The binder covered a mostly helical surface of its target, the SUKH-4 family immunity protein from Streptomyces niveus. Aromatic and aliphatic side chains lay there beside arginines and acidic residues, and the site extended to the end of the target's chain. The binder was a nanobody of 114 residues.

The target sequence: MRSRWDRDIESFVFCLAEFRKLRDAKTEDSDNETLIHSFRTAVSAFDPTPLADEDSDWNLMLDEIIDGLW

The starting nanobody: QVQLVESGGGLVQVGGSLRLSCVVSGSVILIPFIGWYRQAPGKRREMVADIFYDGSPFYAGSVKGRFTISRDNAKKTSYLQMNNVKPEDTGVYYCRLFSPRSYWGQGTQVTVSS

All structures and binding outcomes described here came from computation, and none from experiment. Residues are numbered sequentially along each chain, without an antibody numbering scheme.

In the starting model, CDR1 lay against the target's F12, L16 and F19, while CDR2 faced its R20 and R23. CDR3 reached the target's W5, F12, D57 and M61, and the framework met its D67, L69 and W70. Each mutant carried one or more swaps in the binder and was compared with the working design, the best one found up to that point.

## Mutant 1: D50Y/F98N/S99Y

With D50Y/F98N/S99Y, predicted binding weakened sharply. The binder's D50, in CDR2, had formed a salt bridge with the target's R23. In CDR3, F98 had rested against the target's F12, D57 and M61, while S99 only grazed F12. The mutant could not be placed reliably, so its new contacts were unknown. Losing both a charge pair and a large hydrophobic ring was a plausible cause, though the swaps could not be judged separately. The starting nanobody remained the working design.

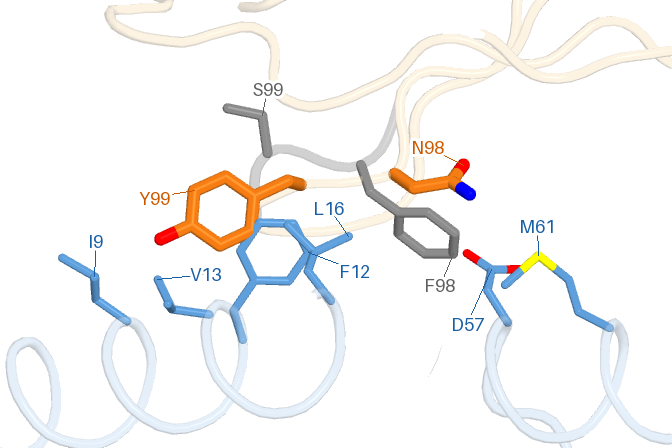
F98N and S99Y are laid onto the earlier pose near the target's F12, D57 and M61, with old side chains in gray, new ones in orange and target residues in blue. The close-ups each come from a single predicted structure, whose polar contacts are dashed; the text follows the consensus of the predictions, so the two can differ.

## Mutant 2: R96F/F98V

After R96F/F98V, the binder was predicted to bind about as before, although it sat differently. In CDR3, R96 had touched the target's M61, whereas F96 met its W70. Position 98 left the target's F12, D57 and M61 for its F19 and W70. The binder's R44 and M47 lost their contacts with the end of the target chain, while its Y37 gained W70 and its F33 and D50 packed against the target's R23. Gains and losses apparently balanced, a reminder that similar outcomes can hide different interfaces. Neither swap was kept.

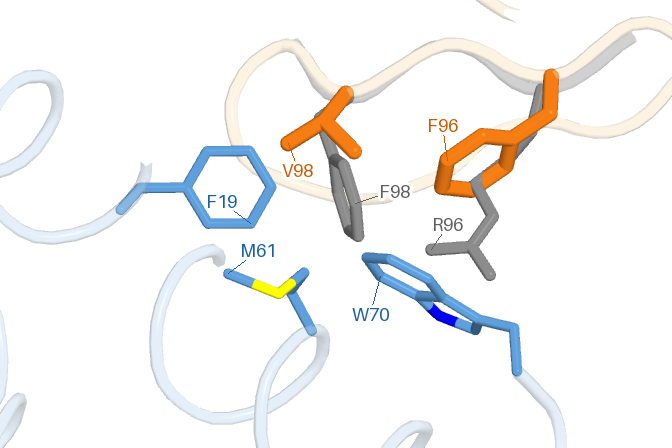
R96F and F98V are shown with the old binder laid onto the new pose, beside the target's F19, M61 and W70.

## Mutant 3: S99H

Against the target, the S99H form was predicted to perform on a par with the working design. Serine at this CDR3 position barely reached the target's F12, and histidine did no more. The larger side chain seemed to fit without finding anything useful to hold, and it was not adopted.

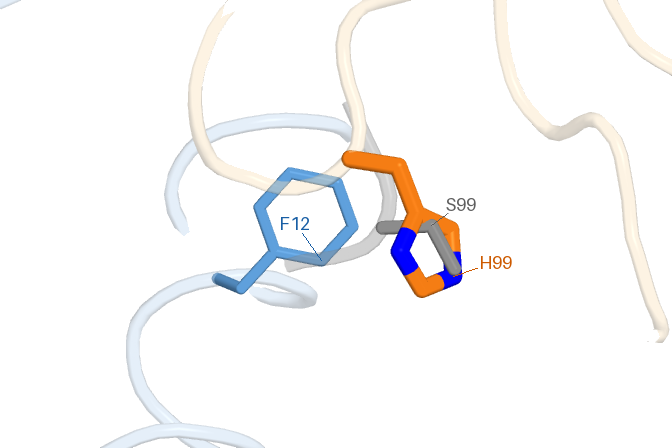
S99H is shown beside the target's F12.

## Mutant 4: P32A

Next came P32A, which tended to leave modelled binding alone. Like the proline, alanine in CDR1 lay against the target's F12 and L16, suggesting that a small nonpolar group was enough there. The binder's L30, F33 and Y37 picked up the target's F12, M61 and W70, respectively. In exchange, its R44 lost the salt bridge to the target's D67, and its F58 left W70. The working design was unchanged.

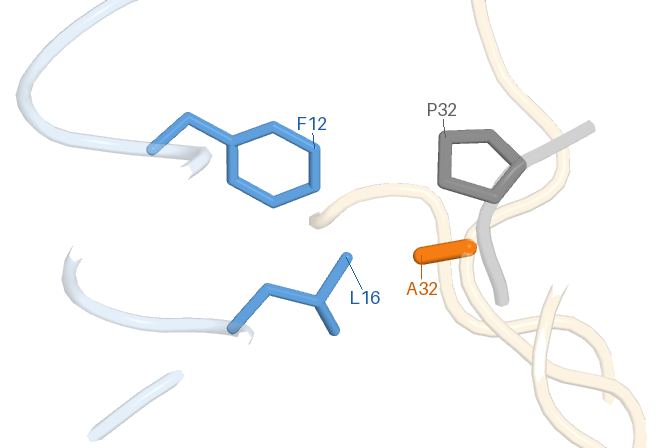
P32A is shown against the target's F12 and L16.

## Mutant 5: P32I/F52E/S102K

P32I/F52E/S102K rendered the binder less potent in the prediction, with no dependable pose. Previously, the binder's P32 had touched the target's F12 and L16, its F52 in CDR2 had covered the target's L16, R20 and R23, and its S102 in CDR3 had hydrogen-bonded to the target's D57. Glutamate near arginines and lysine near aspartate might look attractive on paper. Glutamate, however, could not supply the broad nonpolar face of a ring, which may have mattered more. The cause was not isolated, and all three swaps were dropped.

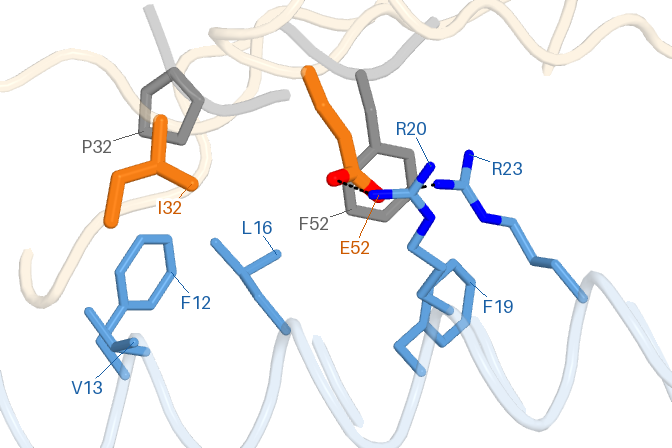
F52E and P32I are shown near the target's F12, L16, F19, R20 and R23.

## Mutant 6: S102N

With S102N, the model suggested that the binder might well bind just as before. Asparagine preserved the hydrogen bond to the target's D57 and added some packing against it, while the binder's F58 lost touch with the target's W70. Either small polar side chain evidently could partner the aspartate. Serine stayed.

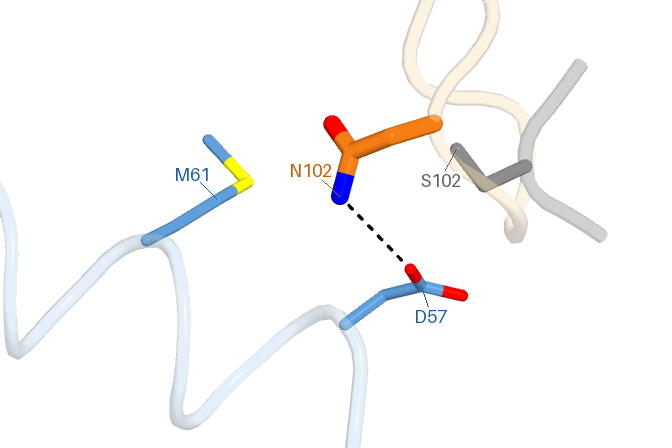
S102N is shown with the target's D57 and M61.

## Mutant 7: F58A/R96Y

With F58A/R96Y, computed binding weakened. The binder's F58, in CDR2, had spanned the target's R23, K26 and W70, and its R96 had lain against the target's M61. No trustworthy pose emerged. Cutting the ring back to a methyl group probably removed useful packing, but the tyrosine could also have contributed. Both swaps were discarded.

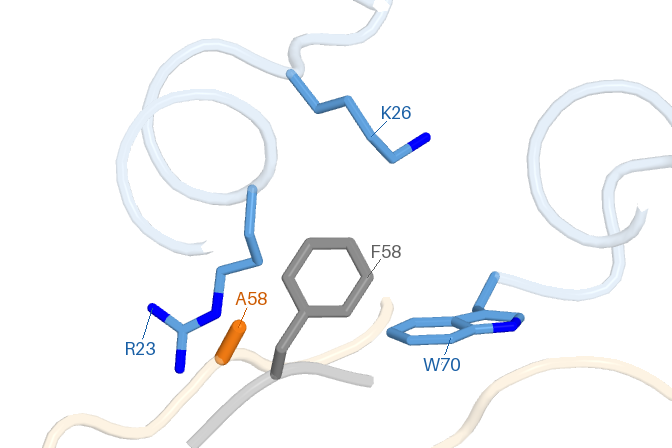
F58A is shown near the target's R23, K26 and W70.

## Mutant 8: F98R

After F98R, the binder was predicted to bind more loosely, and its position on the target became uncertain. The phenylalanine had contacted the target's F12, D57 and M61. Arginine could in principle have paired with D57, but it also brought a charge between two hydrophobic residues. This lone swap suggested that the spot favored nonpolar packing over a possible salt bridge. F98 was retained.

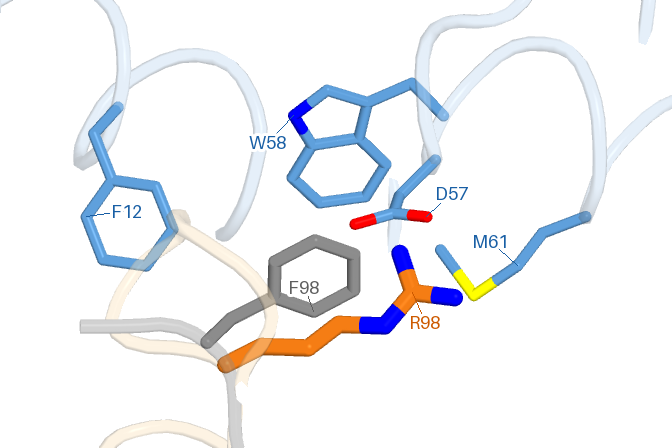
F98R is laid onto the earlier pose among the target's F12, D57, W58 and M61.

## Mutant 9: F52W/S56V

Against the target, the F52W/S56V form was predicted to perform far better than the working design. Both swaps lay in CDR2. Where F52 had touched the target's L16, R20 and R23, W52 touched F19, R20 and R23. S56 had hydrogen-bonded to the target's R23, and V56 instead packed against its R20. The binder's F58 gained R20 and lost the target's W70, which the binder's Y37 now contacted.

An arginine offers a nonpolar stem and a flat charged head, both good surfaces for a large ring. Better packing over the arginines may therefore have outweighed the lost hydrogen bonding, although neither swap was tested alone. This mutant became the working design.

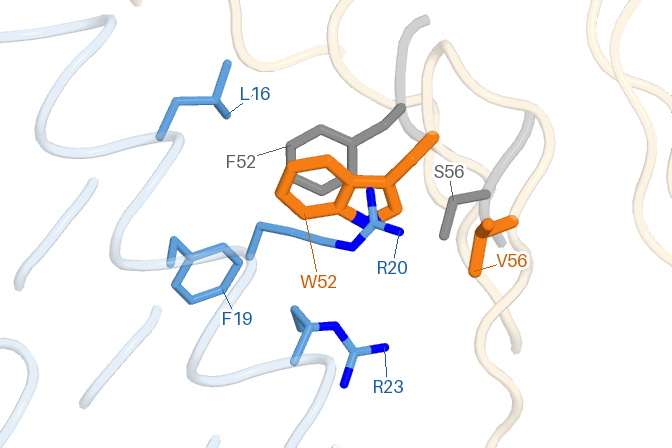
F52W and S56V are shown against the target's L16, F19, R20 and R23.

## Mutant 10: D54N

Next came D54N, which greatly worsened modelled binding. The binder's D54, in CDR2, had made a salt bridge with the target's R20, and the asparagine version had no reliable pose. Because the two side chains are nearly the same size and shape, the result pointed to the negative charge as the important feature. The aspartate stayed.

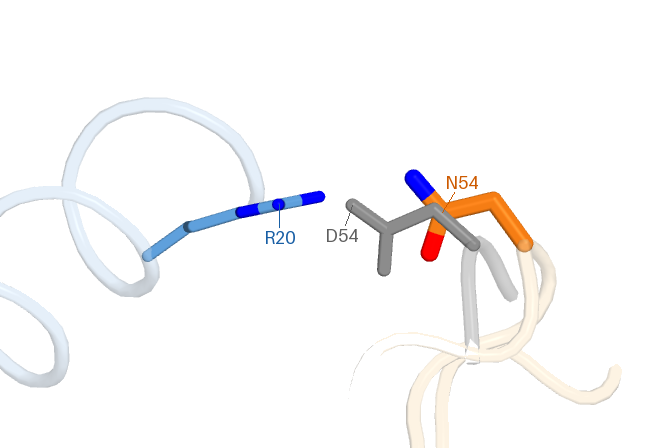
D54N is shown beside the target's R20.

## Mutant 11: L30T/F98Y

L30T/F98Y rendered the binder less potent in the prediction. In CDR1, L30 had brushed the target's F12 and L16, and T30 brushed only F12. Y98 kept the phenylalanine's contacts with the target's F12, D57, W58 and M61 and added a hydrogen bond to that tryptophan. However, the binder's V56 and F58 came off the target's R20, and its S102 lost a hydrogen bond to the target's D57. The new bond apparently did not cover those losses, which could have stemmed from either swap. Neither was kept.

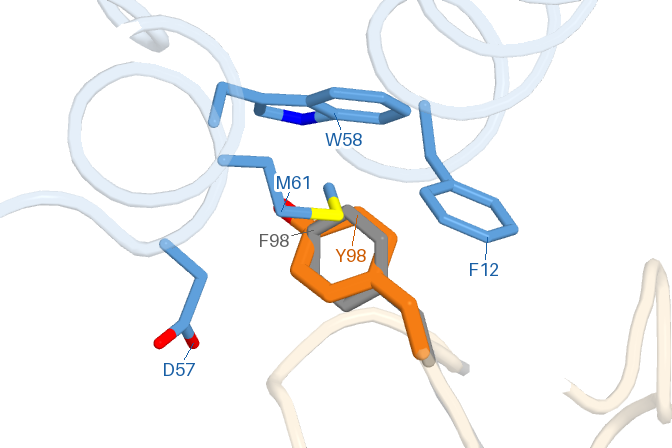
F98Y is shown among the target's F12, D57, W58 and M61.

## Mutant 12: S99H/P100W/S102W

With S99H/P100W/S102W, the model suggested that the binder might well bind less avidly. Position 99 still only skimmed the target's F12. W100 extended the proline's contact with F12 to the target's D8 and I9, and W102 kept hydrogen bonding to the target's D57 while packing on it and on M61. Meanwhile, the binder's R96 and F98 both lost M61. The bulky rings may have displaced more useful packing than they added. The working design stood.

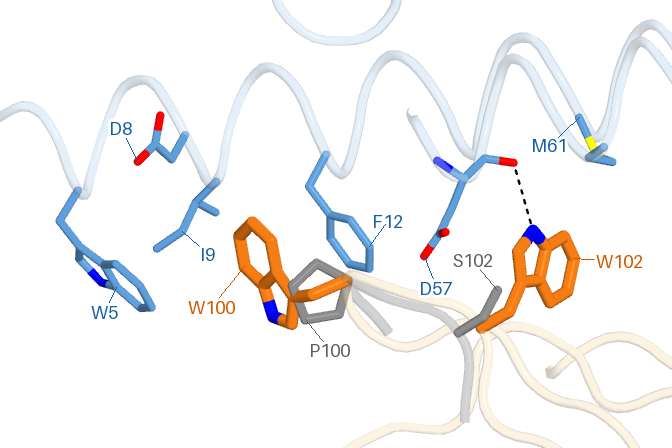
P100W and S102W are shown near the target's W5, D8, I9, F12, D57 and M61.

## Mutant 13: F58Y

With F58Y, predicted binding improved. The binder's ring still lay on the target's R20 and R23, but it now also reached D24 and formed hydrogen bonds with R20 and D24. The binder's W52 lost the target's R23, and its R96 lost a salt bridge to the target's E64. Tyrosine likely suited this spot because it preserved the packing while offering a hydroxyl to charged neighbors. The swap joined the working design.

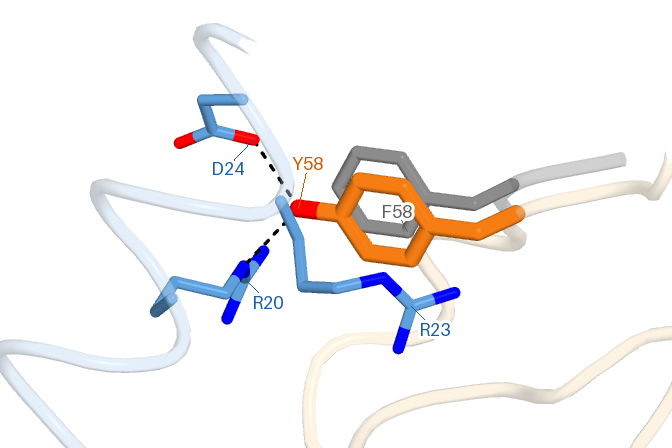
F58Y is shown with the target's R20, R23 and D24.

## Mutant 14: W52R

After W52R, the binder was predicted to bind much more loosely, and no convincing pose was found. The tryptophan had covered the target's L16, F19 and R20. Arginine removed that broad ring and put a positive charge near the target's own arginines, so lost packing and repulsion were both reasonable explanations. W52 was retained.

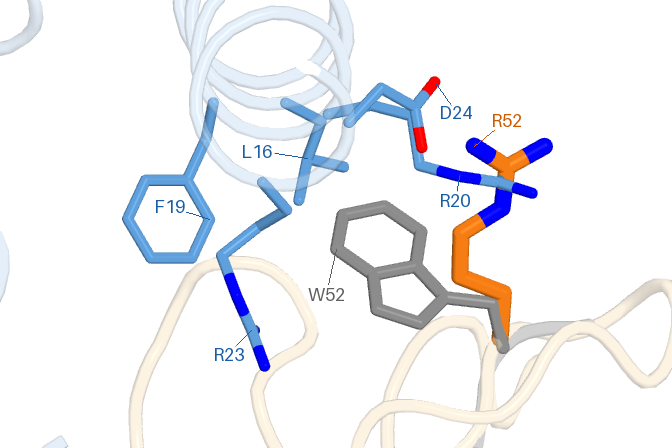
W52R is laid onto the earlier pose near the target's L16, F19, R20, R23 and D24.

## Mutant 15: P32A/S99T/R101D

Against the target, the P32A/S99T/R101D form was predicted to outperform the working design. A32 kept the proline's contact with the target's L16 but gave up F12, which T99 grazed just as serine had. In CDR3, R101 had barely met the target's D57, and D101 had no lasting contact. The binder's L30 gained the target's I9, while its S102 lost a backbone hydrogen bond to the target's D57. These small changes did not clearly explain the gain, and P32A alone had been neutral in an earlier background. All three swaps were carried forward.

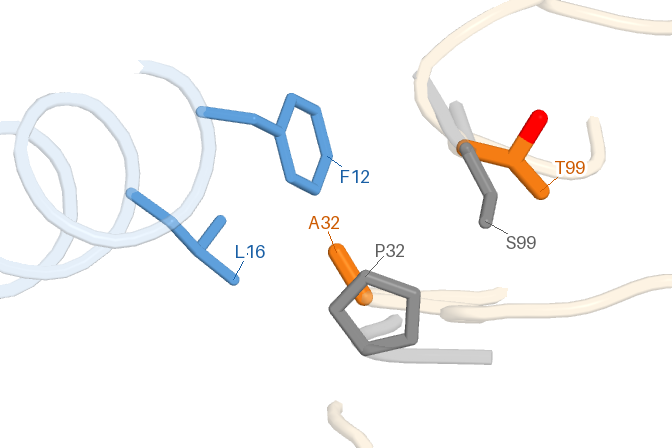
P32A and S99T are shown beside the target's F12 and L16.

## Mutant 16: L30N/W52F/P57L

Next came L30N/W52F/P57L, which greatly worsened modelled binding. N30 lost the leucine's hold on the target's I9. F52 touched the target's F19, R20 and R23, whereas the tryptophan had touched L16, F19 and R20. The binder's position 57, in CDR2, made no lasting contact with the target as either proline or leucine.

The binder's F33 and Y53 gained the target's L16, and its V56 gained R20, but its A32 lost L16 and its Y58 stopped packing on the target's D24. A smaller ring and a lost hydrophobic contact may both have hurt, though no single swap could be blamed. None was adopted.

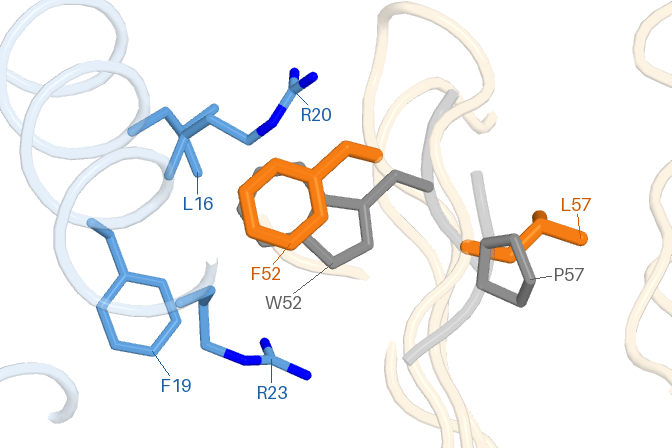
W52F and P57L are shown near the target's L16, F19, R20 and R23.

## The resulting design

The best design overall was mutant 15, which differed from the start by P32A/F52W/S56V/F58Y/S99T/R101D. It was predicted to bind far better than the starting nanobody, and its interface was modelled with confidence.

Its sequence: QVQLVESGGGLVQVGGSLRLSCVVSGSVILIAFIGWYRQAPGKRREMVADIWYDGVPYYAGSVKGRFTISRDNAKKTSYLQMNNVKPEDTGVYYCRLFTPDSYWGQGTQVTVSS

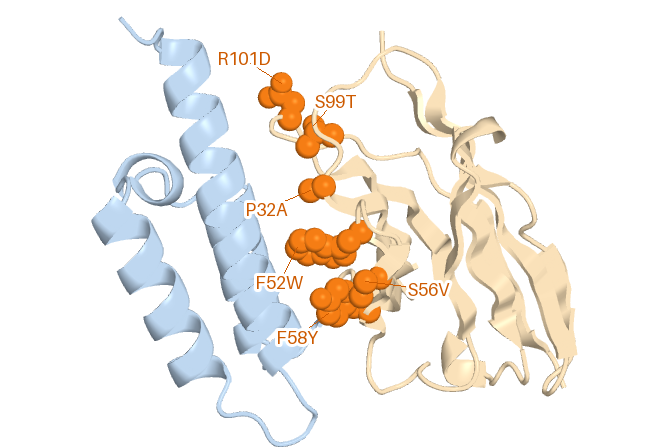
The whole final complex is shown with the target in pale blue, the binder in pale orange and side chains that differ from the start as orange spheres.

## What the predictions favored

The predictions favored a CDR2 that met the target's R20 and R23 with both acids and rings. The binder's D54 paired with R20 and its D50 with R23, although only D54 was tested alone. Tryptophan at binder position 52, introduced along with V56, covered the target's L16, F19 and R20. Tyrosine at binder position 58 combined packing with hydrogen bonds to the target's R20 and D24.

In CDR3, phenylalanine at 98 suited the patch formed by the target's F12, D57, W58 and M61, and a small polar residue at 102 sufficed to partner D57. The binder's R96 also paired with D57, and its P100 rested on the target's F12. Nonpolar I29, L30 and A32 in CDR1 met the target's W5, I9 and L16. The framework's Y37, R44, E46 and M47 held the target's D67, L69 and W70, but were never varied.

The clearest things to avoid were neutralizing the binder's D54 and placing arginine at its positions 52 or 98. Mutants that stripped the ring from binder position 58 or crowded CDR3 with tryptophans were also disfavored, though those swaps came in combinations. Overall, the models favored keeping the charge pairs and aromatic packing intact, and adding polar groups only where that packing survived.